# A Nanobody on a Helix and Its Neighboring Loop: A Case Study in Recognition

The target is a YdhG-like domain-containing protein from bacteria, and the binder is a nanobody, a single antibody domain. Residues are numbered sequentially along each chain shown, not by an antibody scheme.

Target sequence: MAELKTKASAESLDEFLGSLIEKRAHESRILLELFAQYTQVPPKVWGGKMIGFGQYHYRYDSGREGDWFVTGFAPARARLSIYIMPGFESLQPLLQKLGKHKTGSSCLYINKLQDVDLEVLGQIIAESCAIMSQRYESIEI

Starting design: DVQLQESGGGLVQAGGSLRLSCAASGSFLSFYVVGWWRQAPGKEREFVARISRSGNIHLADSVKGRFTISIDSAENTLALQMNRLKPEDTAVYYCFAITWDKYWGQGTQVTVSS

In silico complex, binder last:
């Protein structure tokens, strides 16, 4: 198969926020505003559980291809996931200033927004978008 | 669908001031971010300033200290106060707004003569 099937959902943003407990809905409204500021593109709901910004096309050596968001977040009961698709190799100085967090390969994990500096988080988002724009020709951000 | 309309552009001498306004068909408080970009002839569109619904402001380095952005929620207008204008500020200025989509105005010309 040449294309992954995960795509932006038609679910309205209001329906998504209404499905969250109040703590996560409140934090998600803050993140929506933050991401809009630093990506300058509108949000879309992906897979019914992720809010993504921008879009790029990928093609693997196997021939699998698809579209994905450039950056975004997913609120969960245990923590917030922030998707930083290029990873964190070049972002270490900003991570040192961010506050309490953990990282996976393309995910930044935050227990609660009050643990982090939102301006630094915004700079991480902006730098991630710049890196993605250098890597992908067919990118919308 | 959101409609944005800029006004206040014109010709001004270097060192002068100009105030741009943007009116929207919907409430500015319903947008996550609103702001201004500009485009000089033959150049790519350039960010100028933005303000979030919660009042967080960002300005391009080239305009810091000279430009001020604000929302007048009572009049439902977005404003860009431009002071100490330079010939390099000559461009078409576009209002933008972001919610579930991104909206642009038609643009207003600002010309700064030496």
């Amino acid at each position: 198969m040449a294309e992954l099937k995960t795509k932006a959902s038609a679910e309205s943003l209001d329906e998504f926020l209404g499905s969250l407990i109040e703590k996560r809905a409140h934090e998600s409204r803050i993140l929506l505003e933050l991401f809009a500021q630093y990506t300058q593109v509108p949000p879309k709901v992906w897979g019914g559980k992720m809010i993504g910004f921008g879009q790029y096309h990928y093609r693997y050596d196997s021939g699998r291809e698809g579209d994905w968001f450039v950056t975004g977040f997913a609120p969960a009961r245990a923590r917030l996931s922030i998707y930083i698709m290029p990873g964190f190799e070049s972002l270490q100085p900003l991570l040192q200033k961010l506050g309490k967090h953990k990282t996976g390969s393309s995910c930044l994990y935050i227990n609660k927004l009050q643990d982090v500096d939102l301006e630094v988080l915004g700079q991480i988002i902006a730098e991630s978008c710049a890196i993605m724009s250098q890597r992908y020709e067919s990118i919308e951000i | 669908d959101v409609q944005l309309q800029e006004s206040g552009g014109g010709l001004v001498q270097a060192g002068g001031s100009l105030r741009l306004s943007c009116a929207a068909s919907g409430s500015f408080l319903s947008f996550y971010v609103v702001g201004w970009w500009r485009q000089a002839p033959g150049k790519e569109r350039e960010f100028v300033a933005r303000i979030s619904r919660s009042g967080n402001i960002h300005l391009a380095d080239s305009v810091k200290g000279r430009f001020t952005i604000s929302i007048d929620s009572a009049e439902n207008t977005l404003a860009l106060q431009m002071n100490r204008l330079k010939p390099e500020d000559t461009a078409v200025y576009y209002c933008f707004a972001i919610t579930w989509d991104k909206y642009w105005g038609q643009g207003t010309q600002v010309t700064v003569s030496s």

The nanobody sits against a helical stretch of the target, from Leu32 to Tyr38, and the loop that follows it, Gln40 to Pro43. In the first binding loop, CDR1, binder Tyr32 lies on target Leu32, Ala36 and Pro43, while binder Val33 covers Ala36 and Gln37. In CDR2, binder Arg50 hydrogen bonds to the backbone of target Gln37, binder Ser52 and Ser54 both hydrogen bond to target Glu33, and binder His58 pairs with target Tyr38. In CDR3, binder Ile98 rests on target Gln40, Val41 and Pro42, and binder Lys102 hydrogen bonds to the backbone of Gln40. Framework residue Trp37 of the binder also hydrogen bonds to Gln40.

Structures and binding changes alike come from computation, with a model judging predicted interfaces; nothing here is measured. Each mutant is compared with the parent sequence, the best design so far.

## Serine 54 to tyrosine

The serine 54 to tyrosine variant of the binder is predicted to lose a great deal of affinity. In the parent sequence, this CDR2 serine hydrogen bonds to target Glu33 through both its backbone and its side chain. With tyrosine, the model finds no dependable placement for the binder. The likely problem is size: a bulky ring replaces a small polar group. The parent sequence stays as it is.

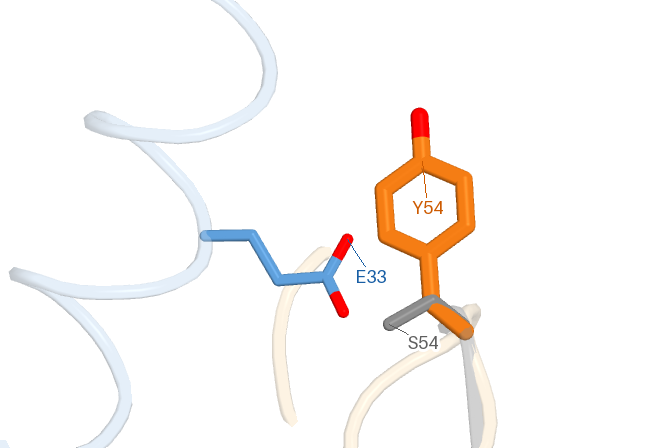
Close-up of serine 54 to tyrosine near target Glu33, with the mutant laid onto the earlier design's pose; the old side chain is gray, the new one orange and the target's residues blue. Only one of the repeated predictions is pictured each time, with dashes for its possible hydrogen bonds; the text goes by what most predictions agree on, which may be fewer bonds.

## Tryptophan 100 to tyrosine, aspartate 101 to glycine

This pair of CDR3 edits, when placed in the parent sequence, is predicted to shift binding favorably. Tryptophan 100 only grazes target Pro42 and Pro43, whereas tyrosine 100 settles against target Ser9 and Ala10, a part of the surface the parent sequence leaves unused. Residue 101 touches Pro42 lightly before and after. The new tyrosine contacts probably help, but the edits arrive together, so neither can be credited alone. Both are carried forward.

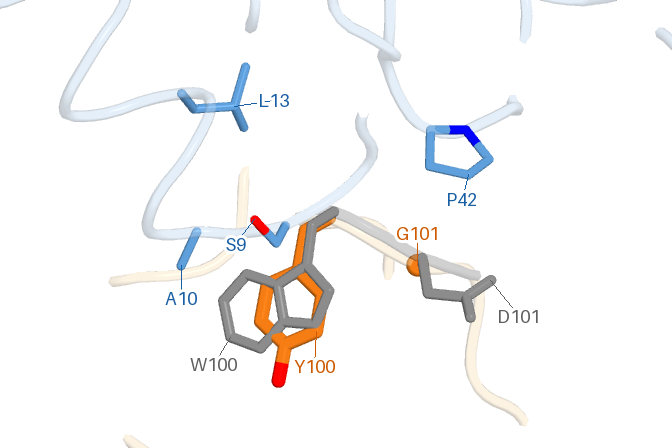
Close-up of tryptophan 100 to tyrosine and aspartate 101 to glycine, with target Ser9, Ala10, Leu13 and Pro42.

## Serine 54 to tyrosine, again

In the serine 54 to tyrosine mutant, now built on the updated parent sequence, recognition of the target is predicted to be far poorer. The serine still makes its backbone and side-chain hydrogen bonds to target Glu33, and the tyrosine again leaves the model without a trustworthy pose. The improved CDR3 does not rescue the edit, which fits the idea that a large side chain suits this position badly. The edit is dropped.

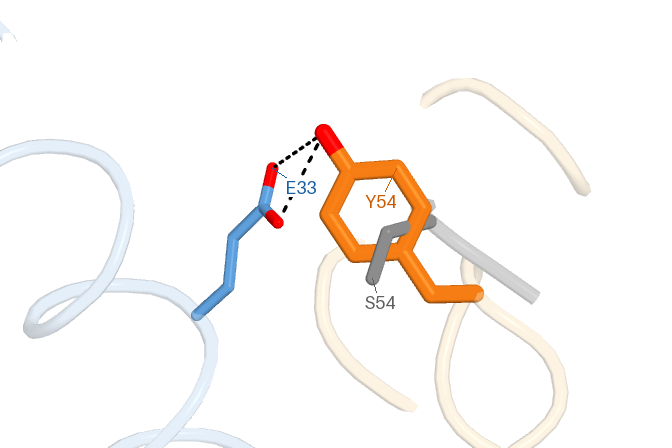
Close-up of serine 54 to tyrosine in the updated parent sequence, with target Glu33.

## Tyrosine 100 to valine

Our model estimates that tyrosine 100 to valine greatly diminishes binding. The CDR3 tyrosine lies against target Ser9 and Ala10; valine loses both and makes only light contact with target Leu13, Pro42 and Pro43. Valine is smaller and has no ring, so it probably offers too little surface to cover this patch. The parent sequence keeps its tyrosine.

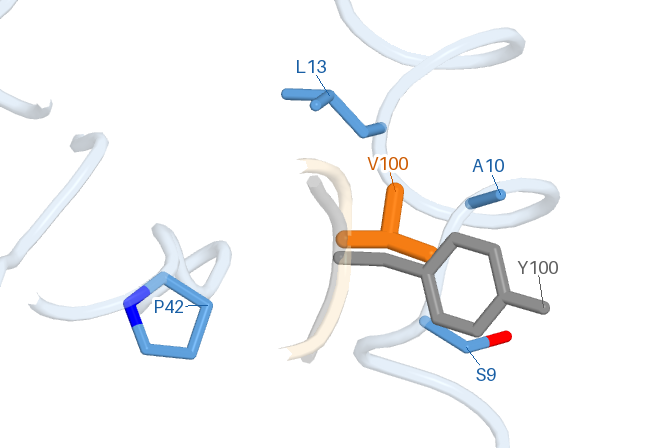
Close-up of tyrosine 100 to valine, with target Ser9, Ala10, Leu13 and Pro42.

## Serine 52 to phenylalanine

When you put serine 52 to phenylalanine into the binder, predicted affinity for the target falls steeply. This CDR2 serine hydrogen bonds to target Glu33 and lies against it. Phenylalanine cannot form a side-chain hydrogen bond, and it sets a large, greasy ring beside a charged residue, a plausible reason why the predicted complex loses its definition. The edit is not kept.

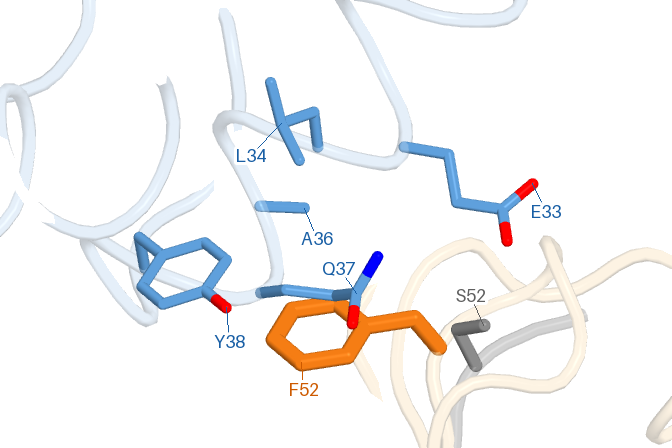
Close-up of serine 52 to phenylalanine laid onto the earlier design's pose, with target Glu33, Leu34, Ala36, Gln37 and Tyr38.

## Tyrosine 32 to isoleucine

Tyrosine 32 to isoleucine appears, in the computed ranking, to impair binding to the target severely. The CDR1 tyrosine spreads over target Leu32, Glu33, Ala36 and Pro43, linking the helix to the loop beyond it. Isoleucine is also hydrophobic, yet the model can no longer place the binder with any assurance. Greasiness alone seems insufficient here; the broad aromatic ring probably matters. The parent sequence is unchanged.

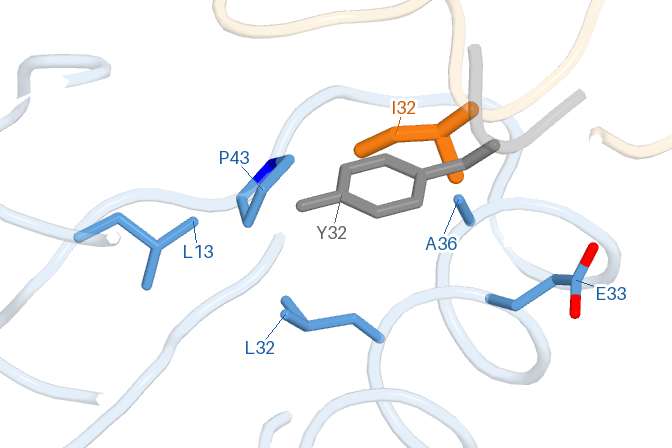
Close-up of tyrosine 32 to isoleucine, with target Leu13, Leu32, Glu33, Ala36 and Pro43.

## Isoleucine 98 to valine, threonine 99 to asparagine

The mutant with isoleucine 98 to valine and threonine 99 to asparagine, both in CDR3, is predicted to keep its affinity, with little to separate it from the parent sequence. Valine 98 covers the same target residues as isoleucine, Gln40, Val41 and Pro42, and residue 99 still only brushes Pro42 and Pro43. Around them, binder Trp37 gains a hydrogen bond to target Gln40, Phe96 moves onto Gln40, and Tyr100 trades Ser9 for Leu13. The likeness of the two hydrophobic side chains probably explains the small effect. Without a gain, the pair is not adopted.

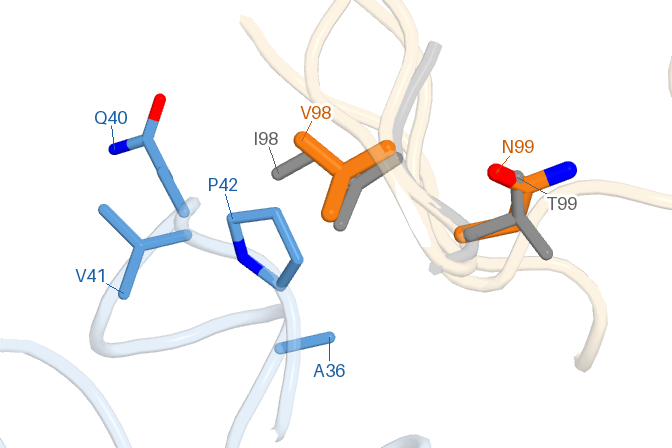
Close-up of isoleucine 98 to valine and threonine 99 to asparagine, with target Ala36, Gln40, Val41 and Pro42.

## Arginine 50 to methionine, serine 54 to asparagine, phenylalanine 96 to valine

These three edits, when placed together in the parent sequence, are predicted to shift binding strongly against the design. Arginine 50 hydrogen bonds to the backbone of target Gln37, serine 54 holds target Glu33, and phenylalanine 96 in CDR3 lightly touches target Gln40. None of these contacts survives in a reliable pose. Methionine cannot replace arginine's side-chain hydrogen bond, which may contribute, but the trial cannot divide the blame. All three are set aside.

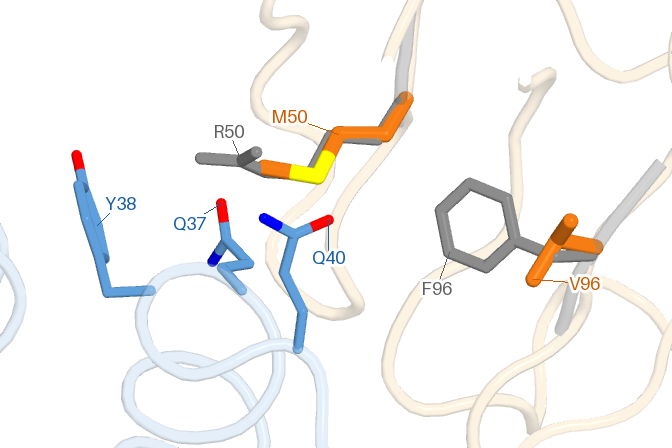
Close-up of arginine 50 to methionine and phenylalanine 96 to valine laid onto the earlier design's pose, with target Gln37, Tyr38 and Gln40.

## Arginine 50 to tyrosine, isoleucine 98 to leucine

In the mutant joining arginine 50 to tyrosine with isoleucine 98 to leucine, recognition of the target is predicted to be much poorer than in the parent sequence. Arginine 50 supplies the hydrogen bond to the backbone of target Gln37, and isoleucine 98 covers Gln40, Val41 and Pro42; the model recovers neither arrangement. Tyrosine lacks arginine's positive charge and long, flexible chain, so the CDR2 edit is a reasonable suspect, though leucine's share stays unknown. Neither edit is retained.

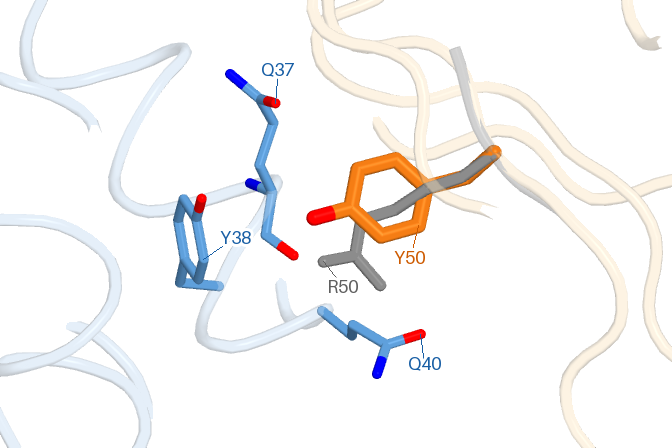
Close-up of arginine 50 to tyrosine laid onto the earlier design's pose, with target Gln37, Tyr38 and Gln40.

## Isoleucine 98 to arginine, glycine 101 to valine

Our model estimates that isoleucine 98 to arginine with glycine 101 to valine cuts binding heavily. Isoleucine 98 lies on target Gln40, Val41 and Pro42, and glycine 101 brushes Pro42. The edits put a charge where a hydrophobic side chain sat and add bulk at a glycine, and the predicted interface dissolves. The charge is probably unwelcome beside Val41 and Pro42, but the two effects are not separated. The parent sequence remains.

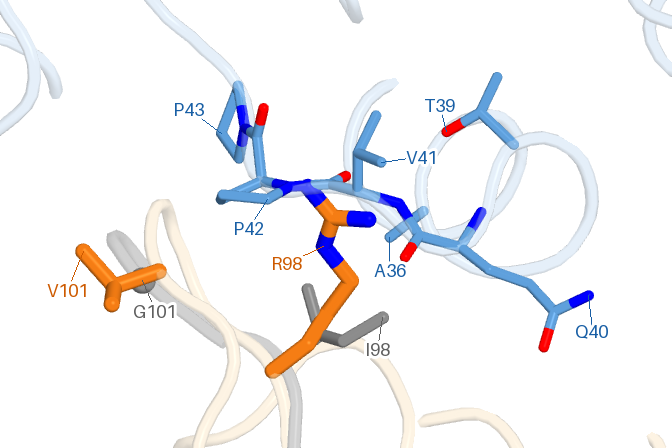
Close-up of isoleucine 98 to arginine and glycine 101 to valine laid onto the earlier design's pose, with target Ala36, Thr39, Gln40, Val41, Pro42 and Pro43.

## Histidine 58 to glutamine, isoleucine 98 to tyrosine

When you put histidine 58 to glutamine and isoleucine 98 to tyrosine into the binder, predicted affinity for the target drops markedly. In the parent sequence, CDR2 histidine 58 hydrogen bonds to target Tyr38 and lies against it, while isoleucine 98 covers the Gln40 to Pro42 loop. The model gives no firm position for either replacement. Tyrosine is much larger than isoleucine and may not fit the same space, but losing the histidine could matter too. Both edits are discarded.

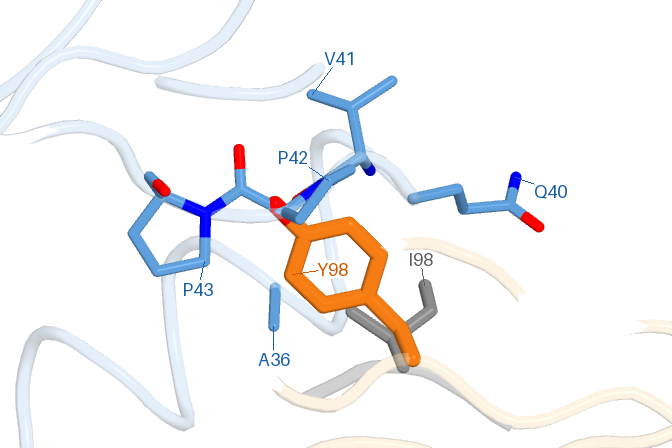
Close-up of isoleucine 98 to tyrosine laid onto the earlier design's pose, with target Ala36, Gln40, Val41, Pro42 and Pro43.

## Arginine 53 to methionine, isoleucine 98 to valine, threonine 99 to asparagine

Arginine 53 to methionine, combined with the valine 98 and asparagine 99 edits seen earlier, appears to improve predicted binding to the target. The CDR3 pair alone leaves the prediction about level, so the comparison points to the CDR2 methionine, at least in this setting. Arginine 53 barely meets target Glu33; methionine lies firmly against it. That added contact is the likeliest source of the gain, even though it gives up an opposite charge. All three edits join the parent sequence.

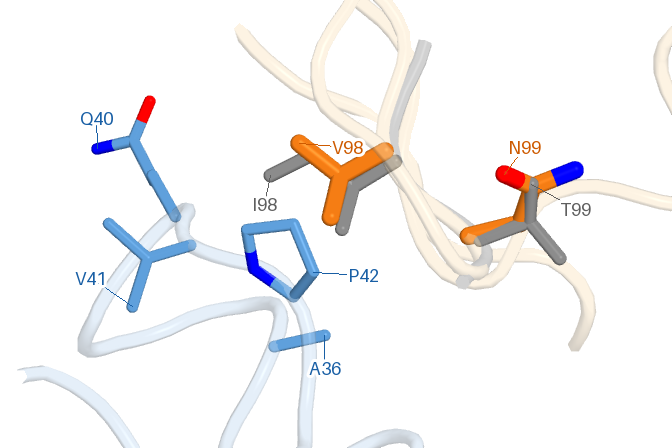
Close-up of isoleucine 98 to valine and threonine 99 to asparagine in the triple mutant, with target Ala36, Gln40, Val41 and Pro42.

## Serine 52 to alanine, tyrosine 100 to serine

The variant of the binder with serine 52 to alanine and tyrosine 100 to serine is predicted to lose affinity by a wide margin. Serine 52 hydrogen bonds to target Glu33 and also touches Gln37; tyrosine 100 now lies on target Ser9, Ala10 and Leu13. Alanine removes a hydroxyl and serine removes a ring, and no convincing pose remains. Both losses plausibly hurt, in proportions the trial cannot show. The parent sequence stands.

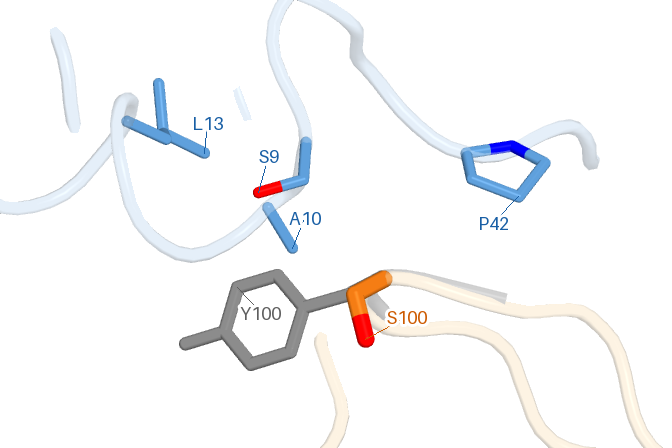
Close-up of tyrosine 100 to serine, with target Ser9, Ala10, Leu13 and Pro42.

## Tyrosine 32 to arginine, phenylalanine 96 to leucine, asparagine 99 to alanine

This trio, when placed in the parent sequence, is predicted to shift binding sharply in the wrong direction. Tyrosine 32 covers target Leu32, Glu33, Ala36 and Pro43, phenylalanine 96 lies on Gln40, and asparagine 99 skims Pro42 and Pro43. The model cannot settle the altered binder on the target. Arginine could in principle attract Glu33, but it lacks the aromatic ring that covers the neighboring hydrophobic residues. The three edits remain entangled, and none is kept.

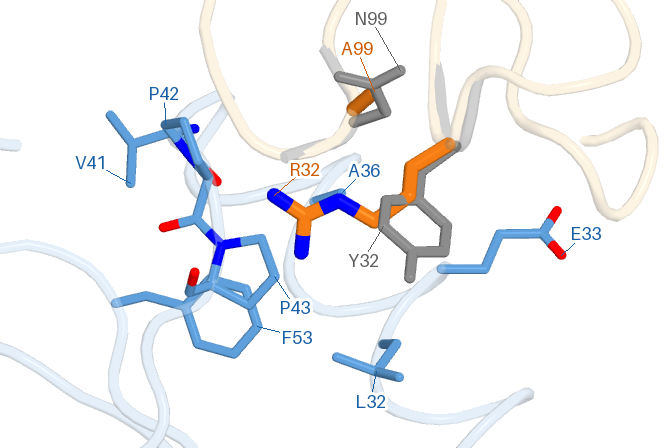
Close-up of tyrosine 32 to arginine and asparagine 99 to alanine laid onto the earlier design's pose, with target Leu32, Glu33, Ala36, Val41, Pro42, Pro43 and Phe53.

## Serine 54 to aspartate, phenylalanine 96 to glutamate, asparagine 99 to isoleucine

In the mutant carrying serine 54 to aspartate, phenylalanine 96 to glutamate and asparagine 99 to isoleucine, recognition of the target is predicted to be far below that of the parent sequence. Serine 54 bonds to target Glu33, and phenylalanine 96 rests on Gln40; neither contact is recovered with confidence. Aspartate probably repels Glu33, since both are normally negative, but the CDR3 edits may add to the damage. The parent sequence is retained.

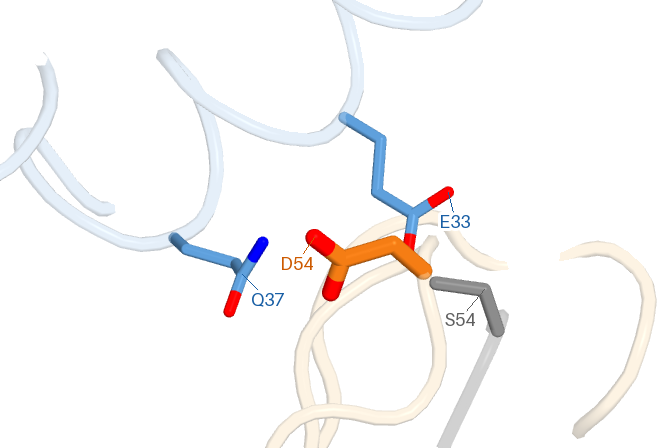
Close-up of serine 54 to aspartate laid onto the earlier design's pose, with target Glu33 and Gln37.

## Arginine 50 to glycine, glycine 101 to valine, lysine 102 to tyrosine

Our model estimates that arginine 50 to glycine, glycine 101 to valine and lysine 102 to tyrosine together diminish binding drastically. Arginine 50 and lysine 102 hydrogen bond to the backbones of target Gln37 and Gln40, respectively, and lysine also lies along Gln40 and Pro42. Glycine has no side chain to reach Gln37, and tyrosine lacks lysine's charge. Losing these anchors is a plausible cause, with valine 101 an unresolved partner. The edits go no further.

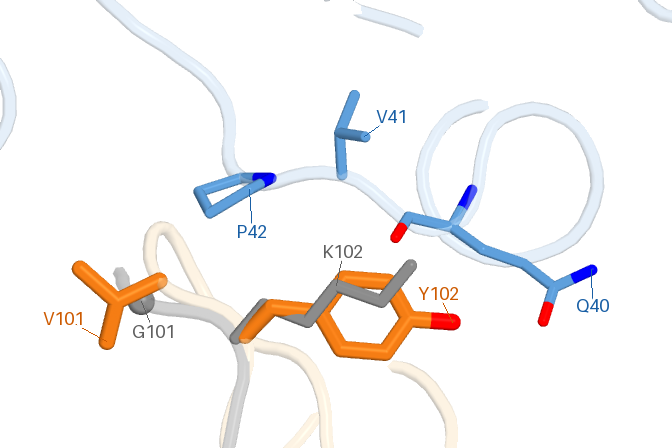
Close-up of lysine 102 to tyrosine and glycine 101 to valine laid onto the earlier design's pose, with target Gln40, Val41 and Pro42.

## Serine 52 to aspartate, serine 54 to glutamine

When you put serine 52 to aspartate and serine 54 to glutamine into the binder, predicted affinity for the target falls a long way. Both CDR2 serines hydrogen bond to target Glu33 in the parent sequence, and the mutant yields no secure pose. Aspartate likely brings a second negative charge close to Glu33, while glutamine is polar but longer than serine. Their separate effects are unknown. Both serines stay.

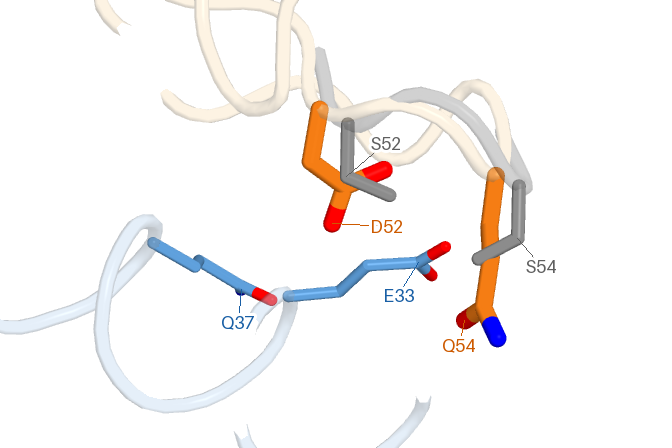
Close-up of serine 52 to aspartate and serine 54 to glutamine, with target Glu33 and Gln37.

## Valine 34 to serine

Valine 34 to serine appears to improve predicted binding to the target. This CDR1 residue has no steady contact with the target as either valine or serine, so the contacts do not explain the gain. An indirect effect within the nanobody is possible, but nothing here demonstrates one. The edit is carried forward.

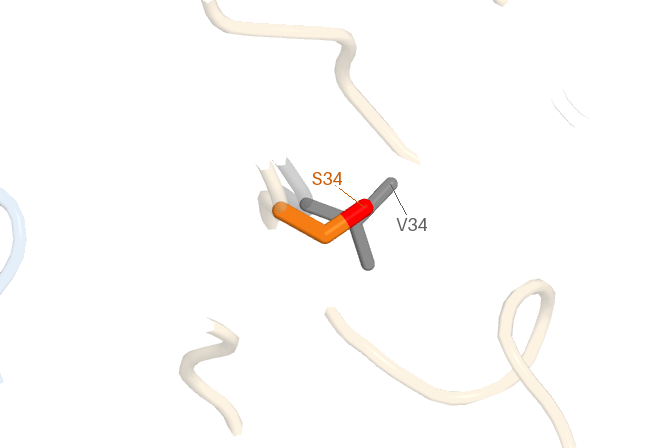
Close-up of valine 34 to serine, with no target residue close enough to be drawn.

## The final design

The serine 34 mutant is the best design overall, and it is predicted to be far better than the starting design. It combines serine 34, methionine 53, valine 98, asparagine 99, tyrosine 100 and glycine 101.

Final design: DVQLQESGGGLVQAGGSLRLSCAASGSFLSFYVSGWWRQAPGKEREFVARISMSGNIHLADSVKGRFTISIDSAENTLALQMNRLKPEDTAVYYCFAVNYGKYWGQGTQVTVSS

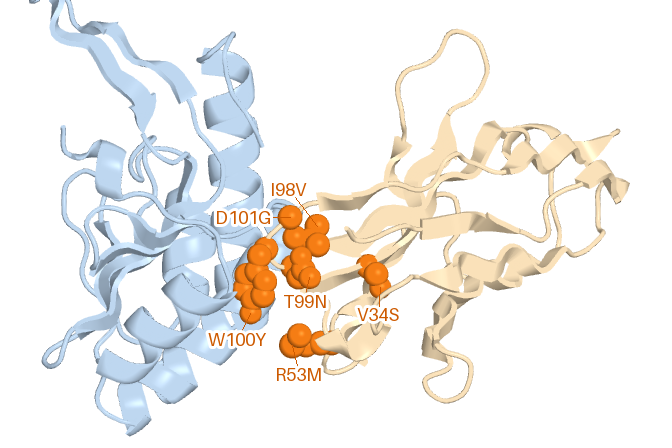
The whole final complex, with the target pale blue, the binder pale orange and the side chains that differ from the start shown as orange spheres.

## What this target wants from a binder

The predictions favor small, neutral, hydrogen-bonding side chains facing target Glu33. Serine serves at binder positions 52 and 54: phenylalanine at 52 and tyrosine at 54 each fail alone, while alanine, aspartate, asparagine and glutamine appear only in failing combinations. Beside them, methionine 53 seems to gain by lying against Glu33.

An aromatic residue is favored at binder position 32, over target Leu32, Ala36 and Pro43, and tyrosine is favored at position 100, over Ser9, Ala10 and Leu13. Isoleucine at 32 and valine at 100 are each costly by themselves.

Against target Gln40, Val41 and Pro42, position 98 accepts isoleucine or valine. Leucine, arginine and tyrosine fare badly there, though always with another edit. Arginine 50 and lysine 102 appear worth keeping for their hydrogen bonds to the target's backbone, and phenylalanine 96 for its contact with Gln40, but their replacements too were tested only in company. Glycine 101 is likewise best left alone, with the same reservation.

What the predictions advise against is bulk or negative charge near Glu33, and the loss of the aromatic rings at 32 and 100. Serine 34 is a reminder that a helpful edit need not touch the target, and that its reason may stay unknown.